Client: A histidine, next to a proline, stands out at one end of the site I want to bind on cystatin-B, an inhibitor of cysteine proteases.

The target sequence is: MMCGAPSAAQPATAETQNMADQVRSQLEEKENKKFPVFEAVSFRSQVVAGTNYFIKVHVGDEEFVHLRVFQSLPHENKPLTLSNYQTNKAKHDELSYF

My starting minibinder, 73 residues long, is: SNLPRYSIEEMKEMMKKYGALSEKEINATLEWLKKMVALNKGLSPEEEEELFQSNFRTVLPYFKREKAKRDAQ

A model of the two together, with the target as the first chain:
């Protein structure tokens, strides 16, 4: 897939947390476990045909996950999709494109 | 950089002509492009303009493909 101009990593915002919350159940189903702690920490964005958001989420203890969340173009009005993720990440692991 | 740049009016015309986007959809796309640039802190005005242009060049082919799909139905 063609990648647009990527952003640098930035601190999570309320919008970032909202996106994480919208895909939490998708991650829980894929991992077959619950994440009662699910605090977005940081994100990067990448324009495609829509936007890929790469979000670092604190899931308790010293454990983090990285999510790839796809948001379609504004006029398409589709739900957010958890398109990929990485588990067992550390606090300072870089958000990469995956 | 030798990549083409477009004025806002050129972008509107291209989205209308090549993507068959309505005026409402065009305006929503331009607002979205502004939002995507604003997510990047610390950019100079020239860097912001280049990011805006780069993002437009990225999404225009998508609009062309979606129009072609509709025309084939």
């Amino acid at each position: 897939m063609m990648c647009g101009a990527p952003s640098a990593a930035q601190p999570a915002t309320a919008e970032t947390q909202n996106m994480a919350d919208q895909v939490r159940s998708q991650l829980e189903e894929k991992e077959n476990k619950k994440f009662p702690v699910f605090e977005a920490v940081s994100f990067r964005s990448q324009v495609v045909a829509g936007t890929n958001y790469f979000i670092k989420v604190h899931v308790g203890d010293e454990e983090f996950v990285h999510l790839r969340v796809f948001q379609s173009l504004p006029h398409e009005n589709k739900p957010l999709t958890l398109s990929n993720y990485q588990t067992n990440k550390a606090k300072h692991d870089e958000l990469s494109y995956f | 950089s030798n990549l083409p740049r477009y004025s806002i009016e050129e972008m509107k015309e291209m989205m209308k002509k090549y993507g068959a986007l309505s005026e409402k959809e065009i305006n929503a796309t331009l607002e979205w492009l502004k939002k995507m640039v604003a997510l990047n802190k610390g950019l100079s005005p020239e860097e912001e303009e280049e990011l805006f242009q780069s993002n437009f060049r990225t999404v225009l082919p998508y609009f062309k493909r979606e129009k072609a799909k509709r025309d084939a139905q």

Consultant: That is the target's His75. The site also includes a strand and turn from Phe43 to Thr51 and the N-terminal segment, and the binder faces it mainly with its second and third helices. All structures and binding effects here come from computational prediction, not laboratory measurement.

Client: The first trial is Ala20Leu, in a binder loop where alanine has no steady contact with the target.

Consultant: It ranks much higher and becomes the current lead. Leu20 makes no steady contact either, but the binder's Leu21 now packs against the target's His75. The larger side chain may settle the loop so that its neighbor can reach.

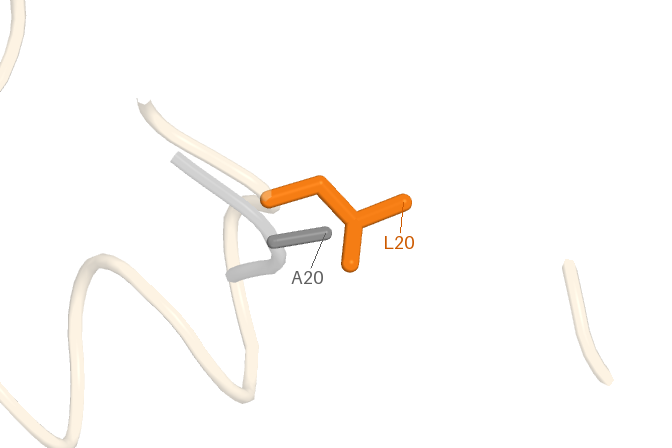
Ala20Leu, with the old binder laid onto the new pose and no target residue near enough to draw; in close-ups, old side chains are gray, new ones orange and target residues blue. Throughout, dashed lines are the polar contacts of just the one model drawn; the description keeps to bonds found in a majority of the models.

Client: What about Trp32Tyr? In helix 2, this tryptophan lies against the target's Val47, Gly50, Leu73 and Pro74 and hydrogen-bonds to Thr51.

Consultant: That is predicted to be very harmful. Tyrosine hydrogen-bonds to Thr51 and the Gly50 backbone and keeps Leu73 and Pro74, but loses the packing on Val47 and Gly50. An added hydrogen bond apparently cannot replace the broad indole surface.

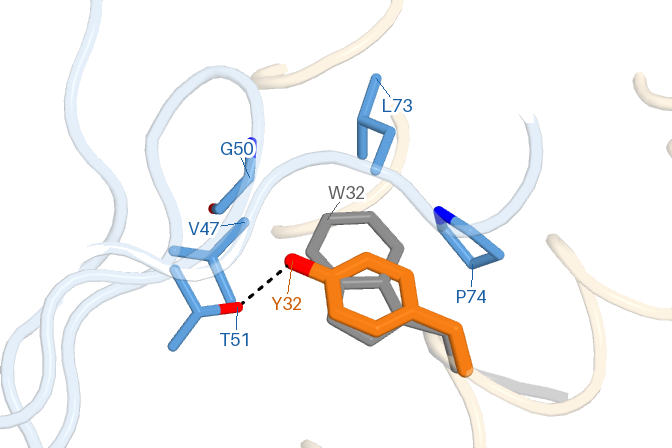
Trp32Tyr with the target's Val47, Gly50, Thr51, Leu73 and Pro74.

Client: And Phe63Leu, in helix 3, where the ring rests on the target's Leu73 and His75?

Consultant: It is far inferior by the score. No reliable pose emerges, so I cannot describe new contacts. Leucine is hydrophobic too, but may lack the reach and flat face needed there.

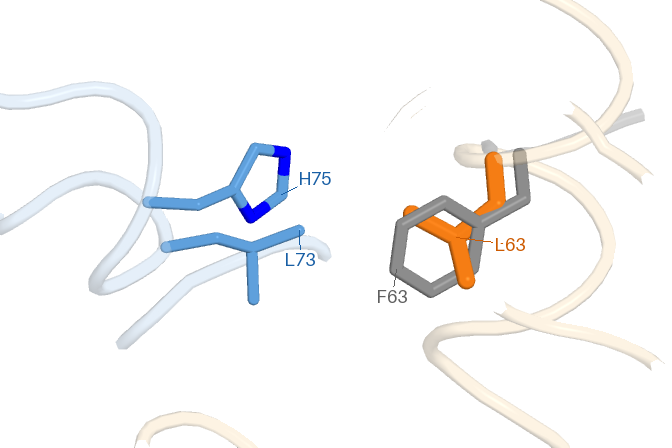
Phe63Leu beside the target's Leu73 and His75.

Client: Phe63Met offers those same two target residues a flexible chain instead.

Consultant: It is expected to hurt badly. Met63 holds no steady contact with the target, which suggests that ring shape matters beyond hydrophobicity.

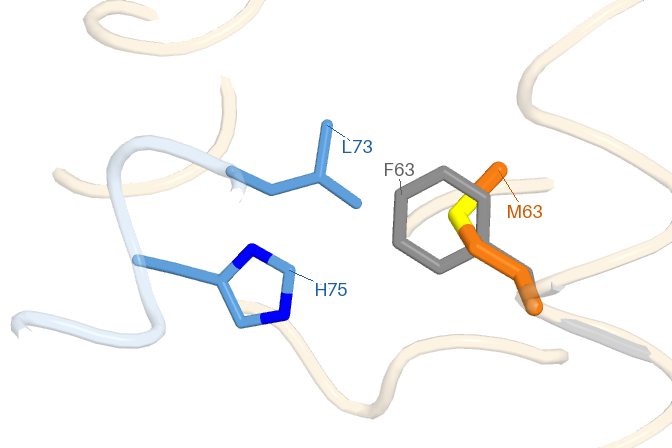
Phe63Met beside the target's Leu73 and His75.

Client: Take Trp32Arg/Phe63Leu, replacing both aromatics that touch the target's Leu73.

Consultant: The pair ranks far lower, with no trustworthy pose. A charge should suit the tryptophan's largely nonpolar patch poorly, but Phe63Leu was already very harmful in prediction, so arginine's share is unknown.

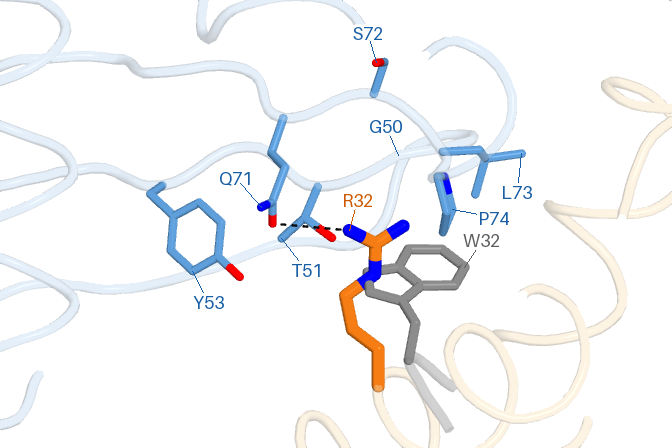
Trp32Arg with the target's Gly50, Thr51, Tyr53, Gln71, Ser72, Leu73 and Pro74.

Client: How does Leu21Val fare? That loop leucine leans on the target's His75.

Consultant: It is inferior by the score. Valine has no steady contact; one carbon shorter, it probably cannot reach the histidine.

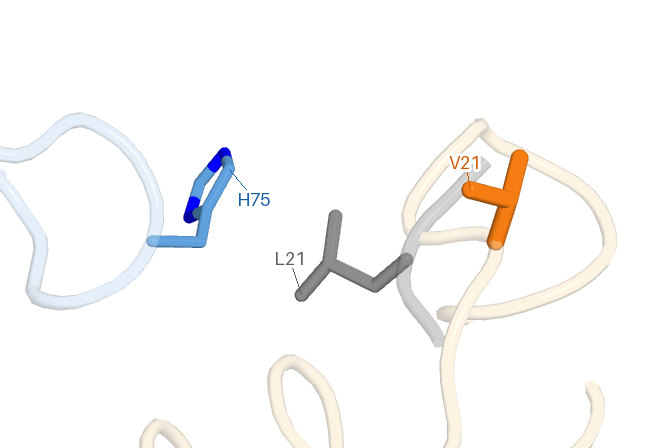
Leu21Val near the target's His75.

Client: Now Ala28Glu, in helix 2, where alanine only grazes the target's Pro74.

Consultant: The prediction is that it is harmful. Glutamate also just grazes Pro74, so the contacts don't explain it. Perhaps an unpartnered negative charge is costly there.

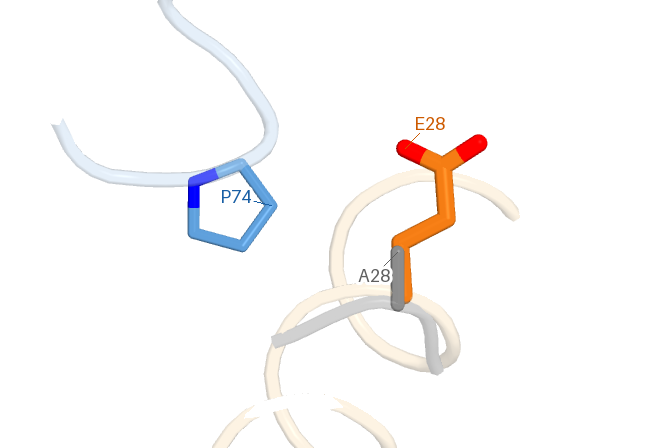
Ala28Glu near the target's Pro74.

Client: Consider Leu21Lys/Phe63Leu. Both old residues touch the target's His75, and the phenylalanine also touches Leu73.

Consultant: Together they rank lower. Lys21 has no steady contact, and Leu63 only brushes Leu73 and His75. The binder's Leu20 now meets His75 and its Val59 meets Leu73, while Thr58 loses the target's Val47. That rearrangement may partly compensate, since the drop is smaller than for Phe63Leu alone.

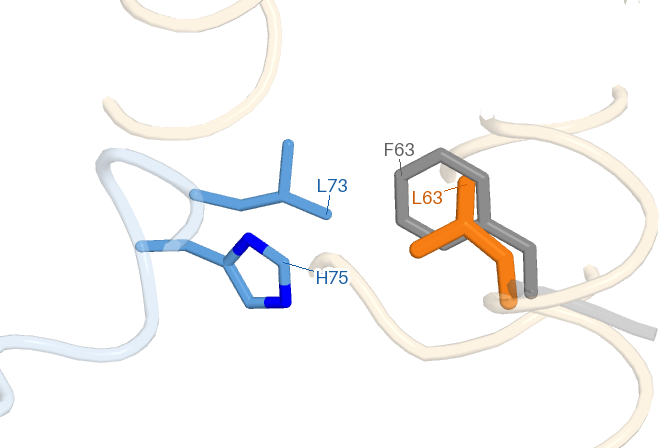
Phe63Leu, from the paired replacement, with the target's Leu73 and His75.

Client: What of Glu25Gln/Asn40His? The helix 2 glutamate lies against the target's His75, and the loop asparagine lightly touches Pro6 and Ser7.

Consultant: This is superior by the score, and both replacements carry forward as the current lead. Gln25 keeps the His75 contact. His40 packs against Ala5, Pro6 and Ser7 and hydrogen-bonds to the Ala5 backbone. A better hold on the N-terminal segment could explain the gain, as could removing a negative charge near the target's Glu76; neither replacement is isolated.

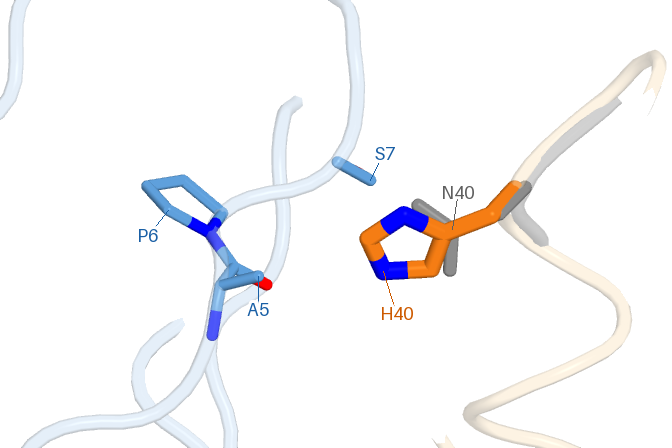
Asn40His with the target's Ala5, Pro6 and Ser7.

Client: Back at the alanine that skims the target's Pro74, what does Ala28Gln do?

Consultant: It is predicted to be harmless, ranking about level, and the current lead stays. Glutamine only skims Pro74 and His75. Since it is about glutamate's size, the earlier penalty more likely came from charge, though the two trials start from different leads.

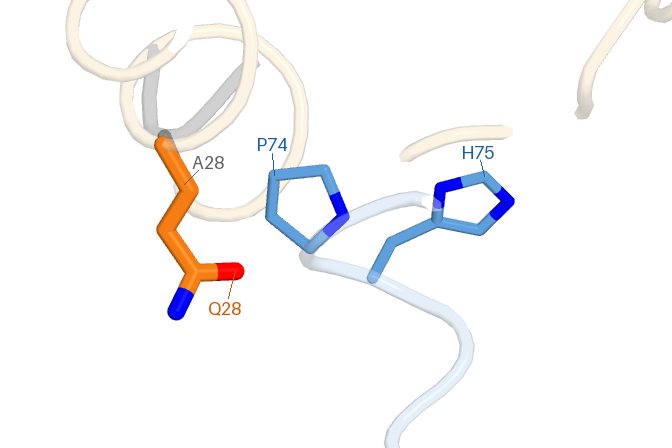
Ala28Gln near the target's Pro74 and His75.

Client: Next is Thr58Leu. This helix 3 threonine sits against the target's Cys3, Val47 and Val48.

Consultant: Expect it to hurt. Leucine contacts Met2 and Cys3 and gives up both valines. It seems too long for the threonine's niche and turns toward the N-terminus.

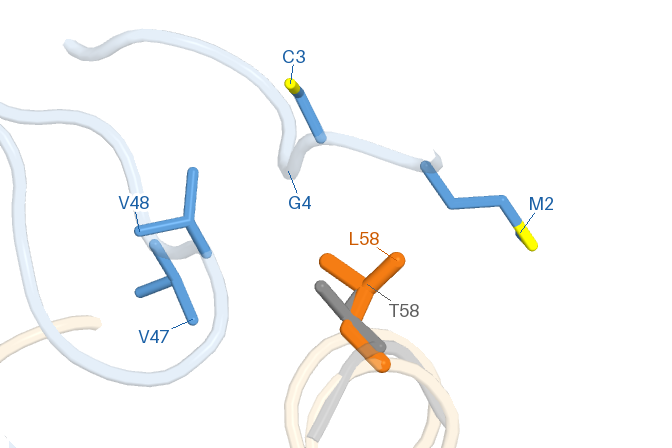
Thr58Leu with the target's Met2, Cys3, Gly4, Val47 and Val48.

Client: And Trp32Met/Lys35His? The tryptophan spans the target's Val47, Gly50, Thr51, Leu73 and Pro74, while the lysine, also in helix 2, forms a salt bridge with Glu15.

Consultant: By the score, that is greatly inferior. Met32 retains only Pro74, and His35 scarcely reaches Glu15. Lost packing, the lost Thr51 hydrogen bond and the lost salt bridge may all contribute.

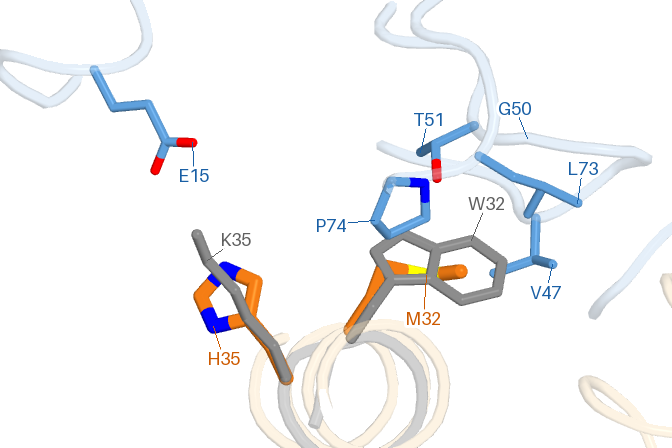
Trp32Met/Lys35His with the target's Glu15, Val47, Gly50, Thr51, Leu73 and Pro74.

Client: How about Gln25Met/Ala28Ser, where glutamine rests on the target's His75 and alanine brushes Pro74?

Consultant: It ranks much lower. Both new residues keep those contacts, yet the binder's distant His40 loses its packing and hydrogen bond with Ala5. The binder may shift as a whole, but the local contacts don't show why or which replacement is responsible.

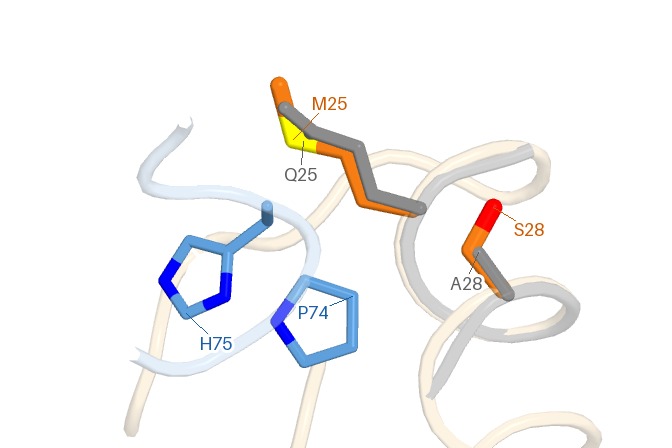
Gln25Met/Ala28Ser with the target's Pro74 and His75.

Client: Thr58Tyr puts a ring where threonine meets the target's Cys3, Val47 and Val48.

Consultant: That is expected to hurt a great deal. Like leucine, tyrosine leaves the valines for Met2 and Cys3, and the binder's His40 also stops packing on Ala5. The extra bulk may displace the target's N-terminal segment.

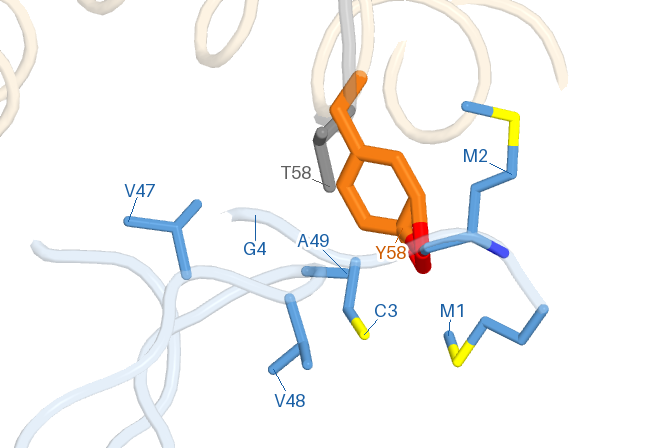
Thr58Tyr with the target's Met1, Met2, Cys3, Gly4, Val47, Val48 and Ala49.

Client: What happens with Gln25Arg/Val59Leu? Glutamine contacts the target's His75, and the helix 3 valine lightly touches Val47, Val48, Ala49 and Leu73.

Consultant: The combination is predicted to be strongly harmful, and its pose is too uncertain to read. Arginine might suit the histidine poorly, or leucine might crowd the turn; this trial cannot separate them.

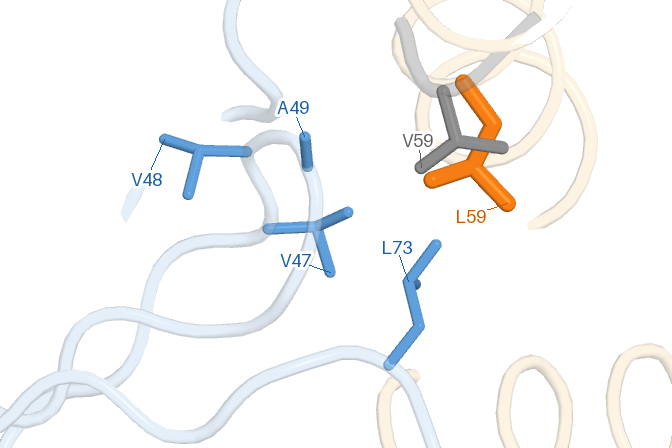
Val59Leu with the target's Val47, Val48, Ala49 and Leu73.

Client: Suppose Phe63Leu is made on the current lead, where the ring still lies on the target's Leu73 and His75.

Consultant: It ranks lower, though less steeply than on the earlier lead. Leu63 barely reaches either residue, while the binder's Val59 now packs against Leu73. The valine seems to make up only partly for the missing ring.

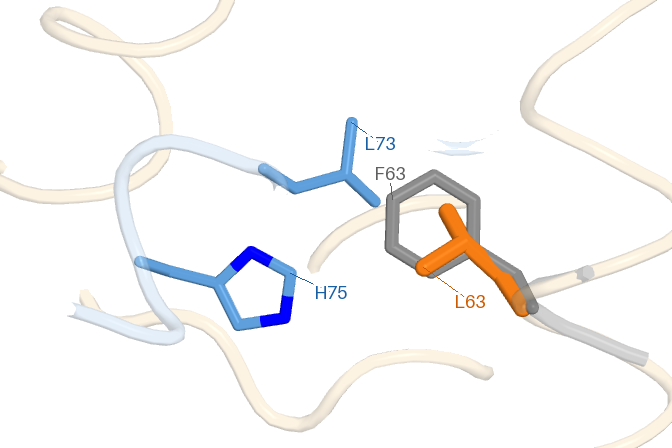
Phe63Leu on the current lead, with the target's Leu73 and His75.

Client: And Gln25Phe/Ala28Leu, at the positions that rest on the target's His75 and graze Pro74?

Consultant: This pair is inferior by the score. Phe25 still lies against His75, and Leu28 still only grazes Pro74, so the contacts give no clear cause. The added hydrophobic surface may simply stay exposed.

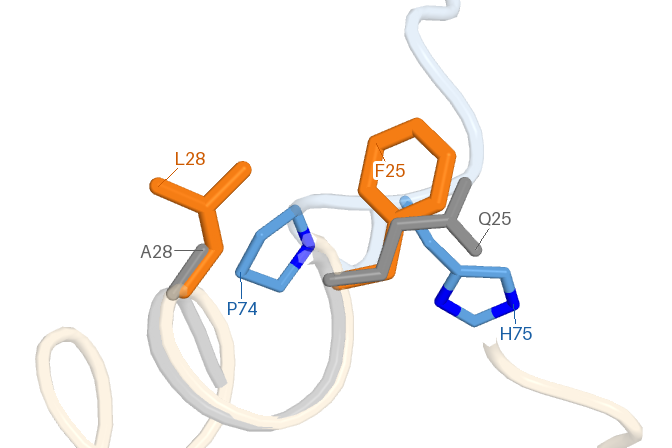
Gln25Phe/Ala28Leu with the target's Pro74 and His75.

Client: What about Val59Glu, where valine makes light contact with the target's Val47, Val48, Ala49 and Leu73?

Consultant: It is predicted to be very harmful, and no dependable pose results. Those neighbors are all nonpolar, so a carboxylate would probably lose water without gaining a partner.

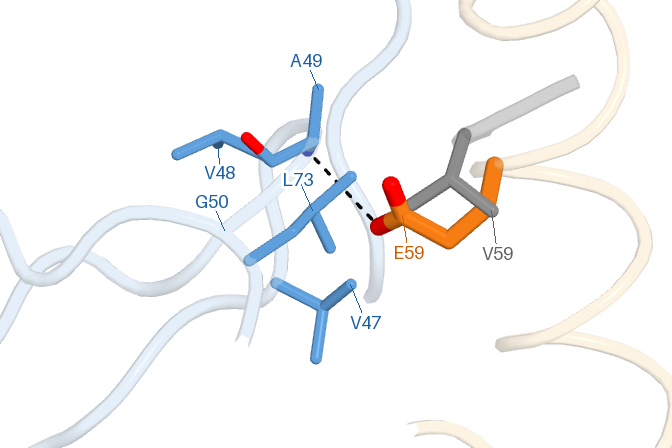
Val59Glu with the target's Val47, Val48, Ala49, Gly50 and Leu73.

Client: Which design comes out best overall?

Consultant: The one carrying Ala20Leu/Glu25Gln/Asn40His. It ranks far higher than the start, and its interface is predicted with confidence.

Its sequence is: SNLPRYSIEEMKEMMKKYGLLSEKQINATLEWLKKMVALHKGLSPEEEEELFQSNFRTVLPYFKREKAKRDAQ

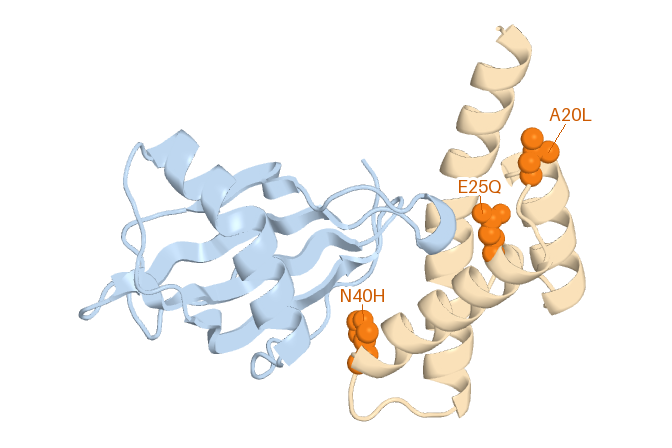
The whole final complex, with the target pale blue, the binder pale orange and side chains that differ from the start as orange spheres.

Client: So what does this target want from a binder?

Consultant: The predictions favor two aromatic anchors: the binder's Trp32, spanning the target's Val47 to Pro74 patch and hydrogen-bonding to Thr51, and its Phe63, against Leu73 and His75. They favor Leu21 reaching His75, apparently supported by Leu20. Gln25 on His75 and His40 on the N-terminal segment are favored as a pair.

The best design also keeps Lys35 paired with the target's Glu15, and Tyr62 hydrogen-bonded to Glu76. Its Met36, Leu39 and Asn55 cover the target's strand. None of these is varied alone, so their importance is inferred from contacts.

Near the target's Val47 and Val48, the predictions favor compact side chains, the binder's Thr58 and Val59, while position 28 accepts alanine or glutamine. They argue against shrinking the aromatics or Leu21, adding bulk at 58, and placing a negative charge at 28 or 59.